Antibody Fv variants against small nuclear ribonucleoprotein F

The target is small nuclear ribonucleoprotein F: MSSLPLNPKPFLNGLTGKPVMVKLKWGMEYKGYLVSVDGYMNMQLANTEEYIDGALSGHLGEVLIRCNNVLYIRGVEEEEEDGEMRE

The starting Fv, with its heavy chain (HC) and light chain (LC) each numbered sequentially: VH: QVQLVQSGAEVKKPGSSVKVSCKASGYTFDNYAISWVRQAPGQGLEYLGIIILIIDEANYNEKFKGRVTITADKSTSTAYMELSSLRSEDTAVYYCARHSAPLVLVLKDELVWGQGTMVTVSS VL: DVVMTQSPLSLPVTLGQPASISCRSSQSVAKSLGFTFLYWFQQRPGQSPRRLIYKVSNRDSGVPDRFSGSGSGTDFTLKISRVEAEDVGVYYCMQDDEGIQTFGQGTKLEIK

Folding the sequences together gives this model.
């Protein structure tokens, strides 16, 4: 488990448009695409899934996450809906 | 479909308590929040509080100073609002509403209201 | 403490005519990521409240396009382009600041 504080704005800007995992101070996690970040490091996610105790608990769509509730944020590997076709 | 069905009307004496139920159906009860508001006759809406079901925490309007208790029974998908030490000014229609929890802000949540419960406080 | 003040409090209108309701906040309404947490509710006679508009200008599901919201900062407006008989009721603005909800006093729309 990461205990690092919320990352600086340049790092978050580099994650824009990419999948992220955001963990709140209370333990729930939100996986979605980072749409935007404001000057206070508040975040907008799209296609957001909520995880509680490691289990998918719901699909929330677009959400706003206040930075003061965030324990950490990290990038995750991109998920392709259909994947690449291979032989 | 999402529905909230509230308990029936109540007539109470000053100094007693009332407990209004709000049974939810059509969604995963534990993932959302239930708020409570009331409306006195001829008056506007007044917020009482909210329960965040994921963490079983409630937050209350300070005006009610420990007279209001909001709880839930997840096994029956039912939220409750109890108001104690009733006064005549507590006469109102009490509504429950489902909306997003304050832990994250769902941009387009599906807000649903119960039908309302009339509570009349009279001697 | 935030105070939400609506005007007018009573709004008689002729069927088919526009209506406009103002909501003013004593402080800038809570905002994050370009979204301002200002909402409009309609309460028809004998019915529970219904959300019409979320986050200033977004119509809720099933809300006719004759309803529109606008504004920023402390000044917000709900407009009805052509009032219909079913629009009779009381309209409330509301701010949601991290779960703390503050309602305006309501505007009663009537057909004259």
């Amino acid at each position: 488990m990461s205990s690092l504080p919320l990352n600086p704005k340049p790092f978050l800007n580099g994650l824009t448009g990419k999948p992220v995992m955001v963990k709140l101070k209370w333990g729930m996690e939100y996986k979605g695409y980072l749409v935007s970040v404001d000057g206070y490091m508040n975040m907008q996610l799209a296609n957001t899934e909520e995880y509680i105790d490691g289990a998918l608990s719901g699909h929330l769509g677009e959400v706003l996450i206040r930075c003061n509730n965030v324990l950490y944020i990290r990038g995750v590997e991109e998920e392709e809906e259909d994947g690449e076709m291979r032989e | 479909q999402v529905q909230l069905v509230q308990s029936g009307a109540e007539v109470k004496k000053p100094g007693s308590s009332v407990k209004v139920s709000c049974k939810a159906s059509g969604y995963t009860f534990d993932n959302y929040a239930i708020s409570w508001v009331r409306q006195a006759p001829g008056q506007g809406l007044e917020y009482l509080g909210i329960i965040i079901l994921i963490i079983d925490e409630a937050n209350y309007n300070e005006k009610f100073k420990g007279r209001v208790t909001i709880t839930a029974d997840k096994s029956t998908s039912t939220a409750y609002m109890e108001l104690s030490s009733l006064r005549s000014e507590d006469t109102a229609v009490y509504y429950c509403a489902r909306h997003s929890a304050p832990l994250v802000l769902v941009l387009k949540d599906e807000l649903v209201w119960g039908q309302g419960t009339m509570v009349t406080v009279s001697s | 403490d935030v105070v939400m003040t609506q005007s007018p409090l009573s709004l008689p209108v002729t069927l088919g005519q526009p209506a406009s309701i103002s909501c003013r906040s004593s402080q800038s309404v809570a905002k994050s990521l370009g979204f301002t947490f200002l909402y409009w509710f309609q309460q028809r006679p004998g019915q529970s409240p219904r959300r019409l508009i979320y986050k200033v200008s977004n119509r809720d599901s099933g809300v006719p396009d004759r309803f529109s919201g606008s504004g920023s900062g402390t000044d917000f407006t709900l407009k009805i382009s052509r009032v219909e008989a079913e629009d009779v009721g009381v309209y409330y603005c509301m701010q949601d600041d991290e779960g703390i909800q503050t309602f305006g006093q309501g505007t009663k729309l009537e057909i004259k």

Every structure and binding outcome here is a computed prediction, with no measurement behind it.

1. What does HC V104S do to binding? V104 lies in CDR-H3, and its partners are unknown because the starting design cannot be placed reliably on the target. The substitution impairs predicted binding. The variant cannot be placed either, so contacts offer no explanation, though the loss of nonpolar surface may matter.

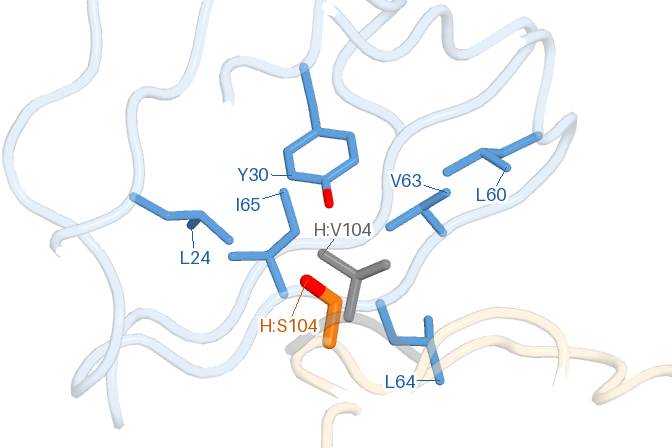
HC V104S, with the old side chain in gray, the new one in orange, and target L24, Y30, L60, V63, L64 and I65 in blue. Only one of the repeated predictions is pictured each time, with dashes for its possible hydrogen bonds; the text follows the consensus of the predictions, so the two can differ.

2. Would you keep or drop HC V104W, which replaces the same valine with a large aromatic residue? Drop it; predicted binding suffers. The binding mode remains uncertain. Since serine and tryptophan both fall short, the position may prefer a compact hydrophobic side chain.

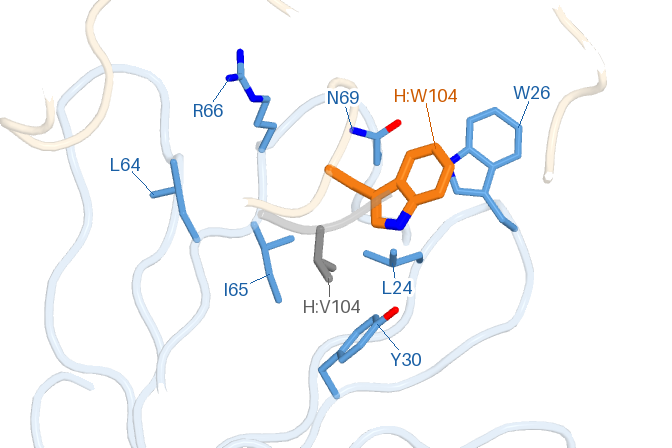
HC V104W beside target L24, W26, Y30, L64, I65, R66 and N69.

3. What is the net effect of HC L105F, at the next CDR-H3 residue, whose partners are also undefined? A net loss in predicted binding. The ring adds bulk while keeping the position hydrophobic, but without a dependable complex the loss cannot be traced to any contact.

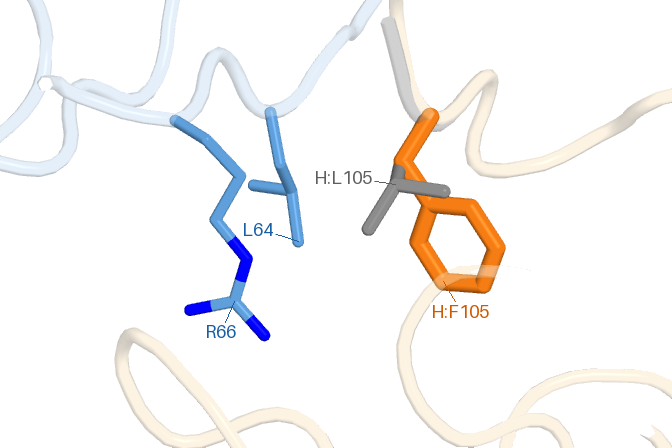
HC L105F beside target L64 and R66.

4. Would LC S32H, at a CDR-L1 serine with no assignable contacts, leave the Fv binding any differently from the parent? No, essentially no differently in the prediction, and serine stays. With the Fv still unplaced, this says little about what the position prefers.

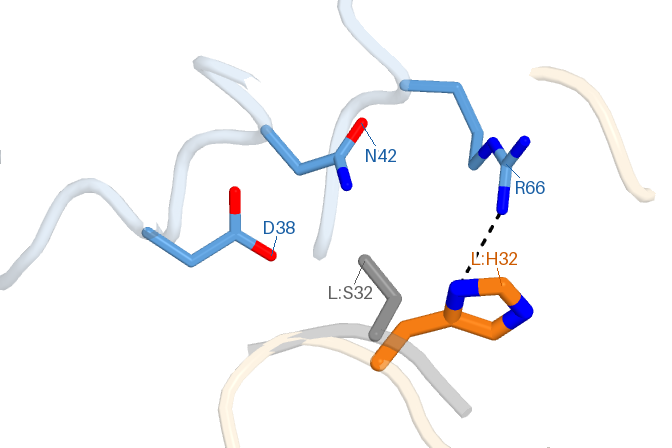
LC S32H beside target D38, N42 and R66.

5. Does HC L105I, which swaps the unplaced CDR-H3 leucine for its isomer, compromise binding relative to the parent? No, it is a large predicted improvement, and this variant becomes the parent. The Fv now takes a well-defined position, with I105 lying against target L64 and hydrogen bonding to it, backbone to backbone. Isoleucine branches at the β-carbon, which favors an extended backbone and probably helps CDR-H3 pair with the target strand. Leucine and phenylalanine both lack that branch.

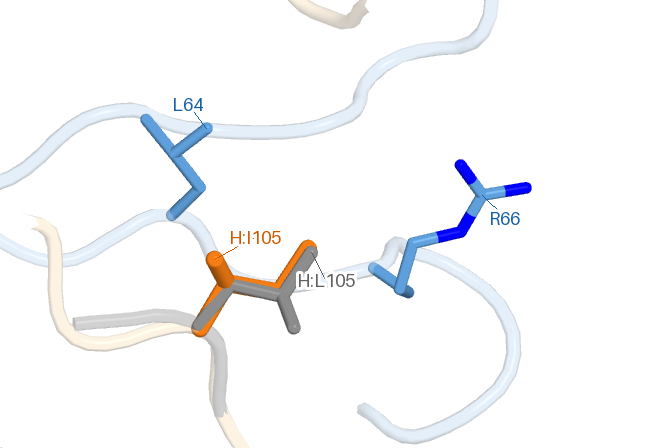
HC L105I beside target L64 and R66.

6. What does HC L107H do to binding? In the parent, this CDR-H3 leucine shares a backbone hydrogen bond with target E62 and rests against E62 and L64. Predicted binding is about unchanged, so the parent stays. H107 keeps the bond and the E62 packing but leaves L64. In the light chain, F35 trades target Q44 for E62, L33 loses target V37, and F37 loses target L64. The surviving backbone bond may be why histidine is tolerated.

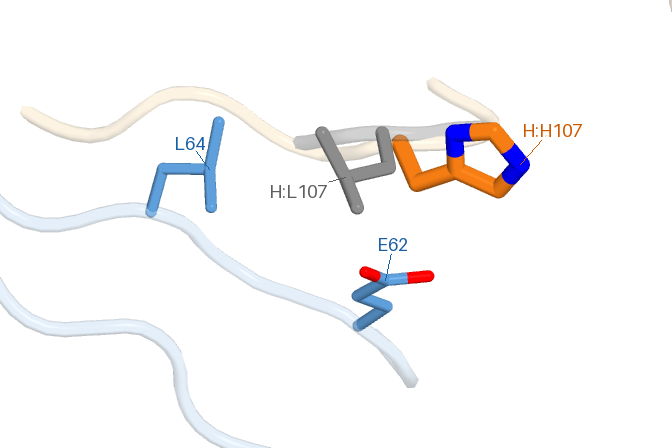
HC L107H beside target E62 and L64.

7. Would you keep or drop LC F37W, which enlarges a CDR-L1 ring that sits against target L64? Drop it; predicted binding suffers badly. The variant no longer has a reliable placement on the target. One plausible reading is that the space beside L64 fits a phenyl ring but not the bulkier indole.

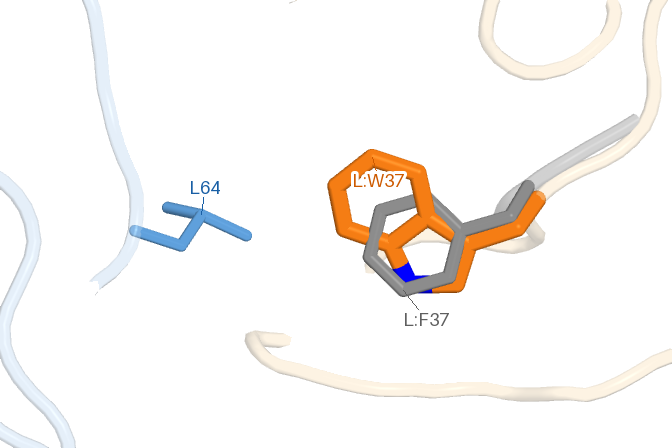
LC F37W overlaid on the parent's pose, beside target L64.

8. What is the net effect of HC V106T, at a CDR-H3 valine that leans on target L60? A large net loss in predicted binding. T106 hydrogen bonds to the backbone of target L60 and E62, but the packing against L60 is gone. HC Y32 also loses its hydrogen bond to target E50, while HC A101 and V104 part from target L60 and I65, respectively. Threonine has nearly valine's shape, so polarity is the likely cause: the new bonds apparently cannot repay taking a hydroxyl out of water and giving up hydrophobic contact.

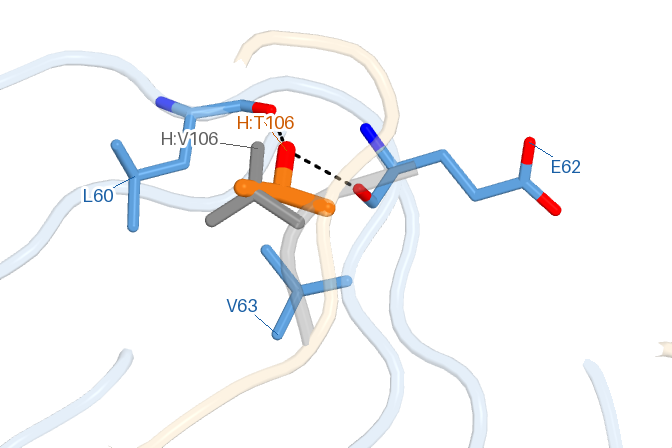
HC V106T beside target L60, E62 and V63.

9. Would HC D30N, at a CDR-H1 aspartate with no lasting target contact, leave the Fv binding any differently? No, predicted binding is essentially the same, and the parent stays. Asparagine finds no steady partner either, so the charge here seems to matter little.

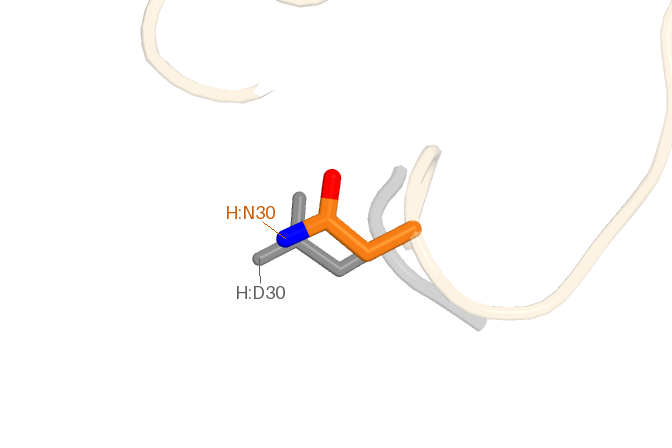
HC D30N, with no target residue near enough to be drawn.

10. Does HC L107V compromise binding, given that the leucine contacts target E62 and L64 and bonds to the E62 backbone? No, it is a predicted improvement, and it joins HC L105I in the parent. V107 keeps all of those interactions. Elsewhere HC L103 reaches target N69, while HC N31, Y32 and A101 lose their respective contacts with target I52, E50 and L60. The contacts alone do not explain the gain. As at HC 105, β-branching may steady the strand pairing, an advantage that neither leucine nor histidine offers.

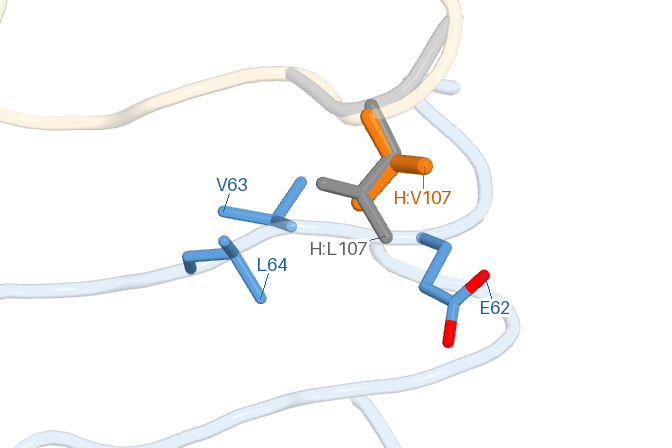
HC L107V beside target E62, V63 and L64.

11. What does LC L33V do to binding? This CDR-L1 leucine nestles among target V37, D38, N42, M43, Q44 and L64. The substitution impairs predicted binding. V33 only grazes target Y40 and N42, and the Fv shifts. HC N31 and A101 regain target I52 and L60, and HC L103 moves from target N69 to M28. Valine is probably too short to cover the strand surface that leucine reaches.

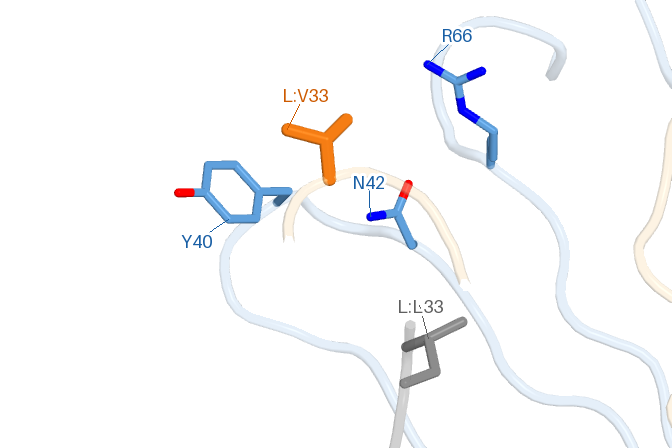
LC L33V, with the parent overlaid on the variant's pose, beside target Y40, N42 and R66.

12. Would you keep or drop LC L33Y, which puts a ring in place of that same broadly packed leucine? Drop it; predicted binding suffers. Y33 retains only target N42 and L64, and LC F37 comes away from target L64. Added heavy-chain contacts with target M28, I52 and V63 do not make up the difference. Length alone seems insufficient, and a flat ring probably fits this patch less well than a forked aliphatic tip.

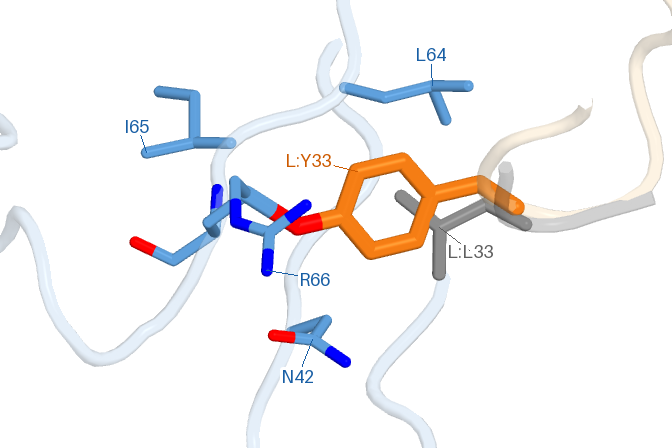
LC L33Y, with the parent overlaid on the variant's pose, beside target N42, L64, I65 and R66.

13. What is the net effect of LC L33R, which brings a positive charge to where leucine meets target D38 and its neighbors? A large net loss in predicted binding. R33 lies against target Y40 alone and forms no salt bridge with D38. HC V104 gains target V63, and HC L103 loses target N69. The charged group is probably too costly to bury where leucine sits, and nearby target R66 may repel it.

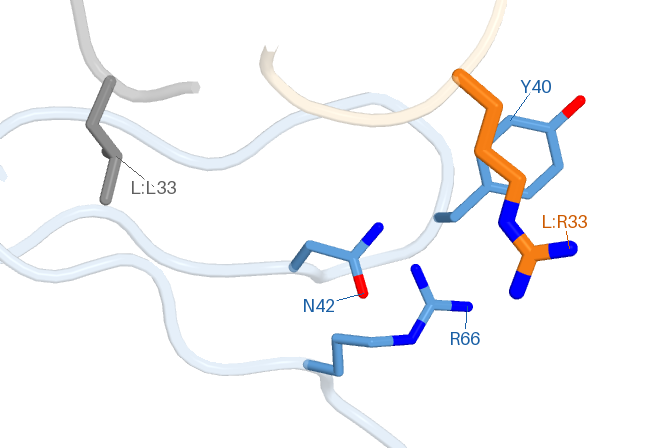
LC L33R, with the parent overlaid on the variant's pose, beside target Y40, N42 and R66.

14. Would LC S32L leave the Fv binding any differently from the parent, whose serine just brushes target D38, N42 and L64? Yes, it is predicted to bind more strongly, and the substitution is carried forward. L32 settles against target N42, L64 and R66. LC E98 also meets target R66 and HC V104 gains target V63, while HC L103 leaves target N69. Leucine likely fills space that serine leaves open. The histidine in variant 4 belongs to an unplaced parent, so it makes a poor comparison.

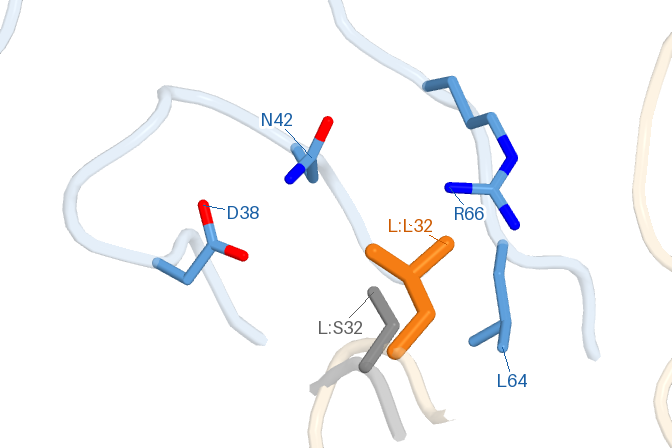
LC S32L beside target D38, N42, L64 and R66.

15. Does LC F37I, which replaces the ring against target L64 with a smaller aliphatic group, compromise binding? Yes, it compromises predicted binding, and phenylalanine stays. I37 makes only glancing contact with L64, and a new salt bridge between LC K55 and target E62 does not compensate. Together with the tryptophan result, this suggests that phenylalanine has the size and shape this spot needs.

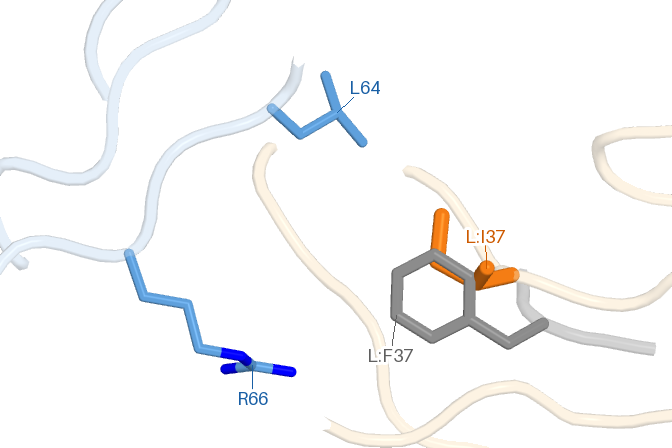
LC F37I beside target L64 and R66.

The best design of the series carries HC L105I/L107V and LC S32L, and is predicted to bind far better than the start: VH: QVQLVQSGAEVKKPGSSVKVSCKASGYTFDNYAISWVRQAPGQGLEYLGIIILIIDEANYNEKFKGRVTITADKSTSTAYMELSSLRSEDTAVYYCARHSAPLVIVVKDELVWGQGTMVTVSS VL: DVVMTQSPLSLPVTLGQPASISCRSSQSVAKLLGFTFLYWFQQRPGQSPRRLIYKVSNRDSGVPDRFSGSGSGTDFTLKISRVEAEDVGVYYCMQDDEGIQTFGQGTKLEIK

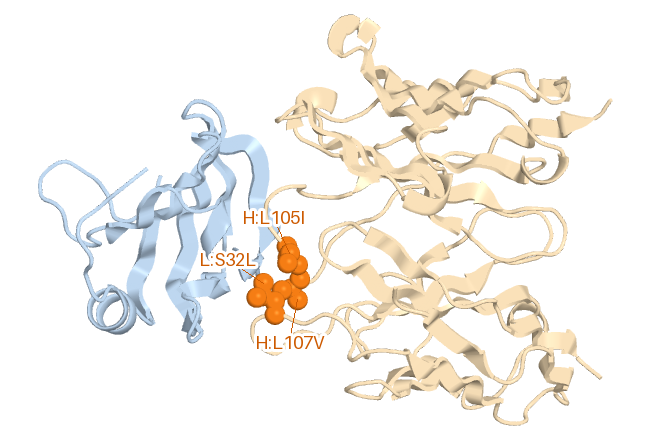
The whole final complex, with the target in pale blue, the Fv in pale orange, and HC I105, HC V107 and LC L32 as orange spheres.

The predictions favor a binder that pairs its CDR-H3 backbone with target E62 and L64 and surrounds the L64 side chain with hydrophobic groups from both chains. HC 105 and 107 make the backbone bonds and do best with β-branched isoleucine and valine, respectively. HC 104 and 106 favor valine, the former against target Y30, V63 and I65 and the latter against target L60. HC I54, I55 and L103 extend the nonpolar surface over target W26 and M28, though no variant tests them.

In CDR-L1, the predictions favor leucine at LC 32 and 33, around target N42 and L64, and phenylalanine at LC 37. They argue against polar residues at HC 104 and 106, aromatic rings at HC 104 and 105, a shorter, aromatic or positively charged residue at LC 33, and a larger or smaller one at LC 37. In these variants, a new hydrogen bond or salt bridge does not make up for lost hydrophobic packing.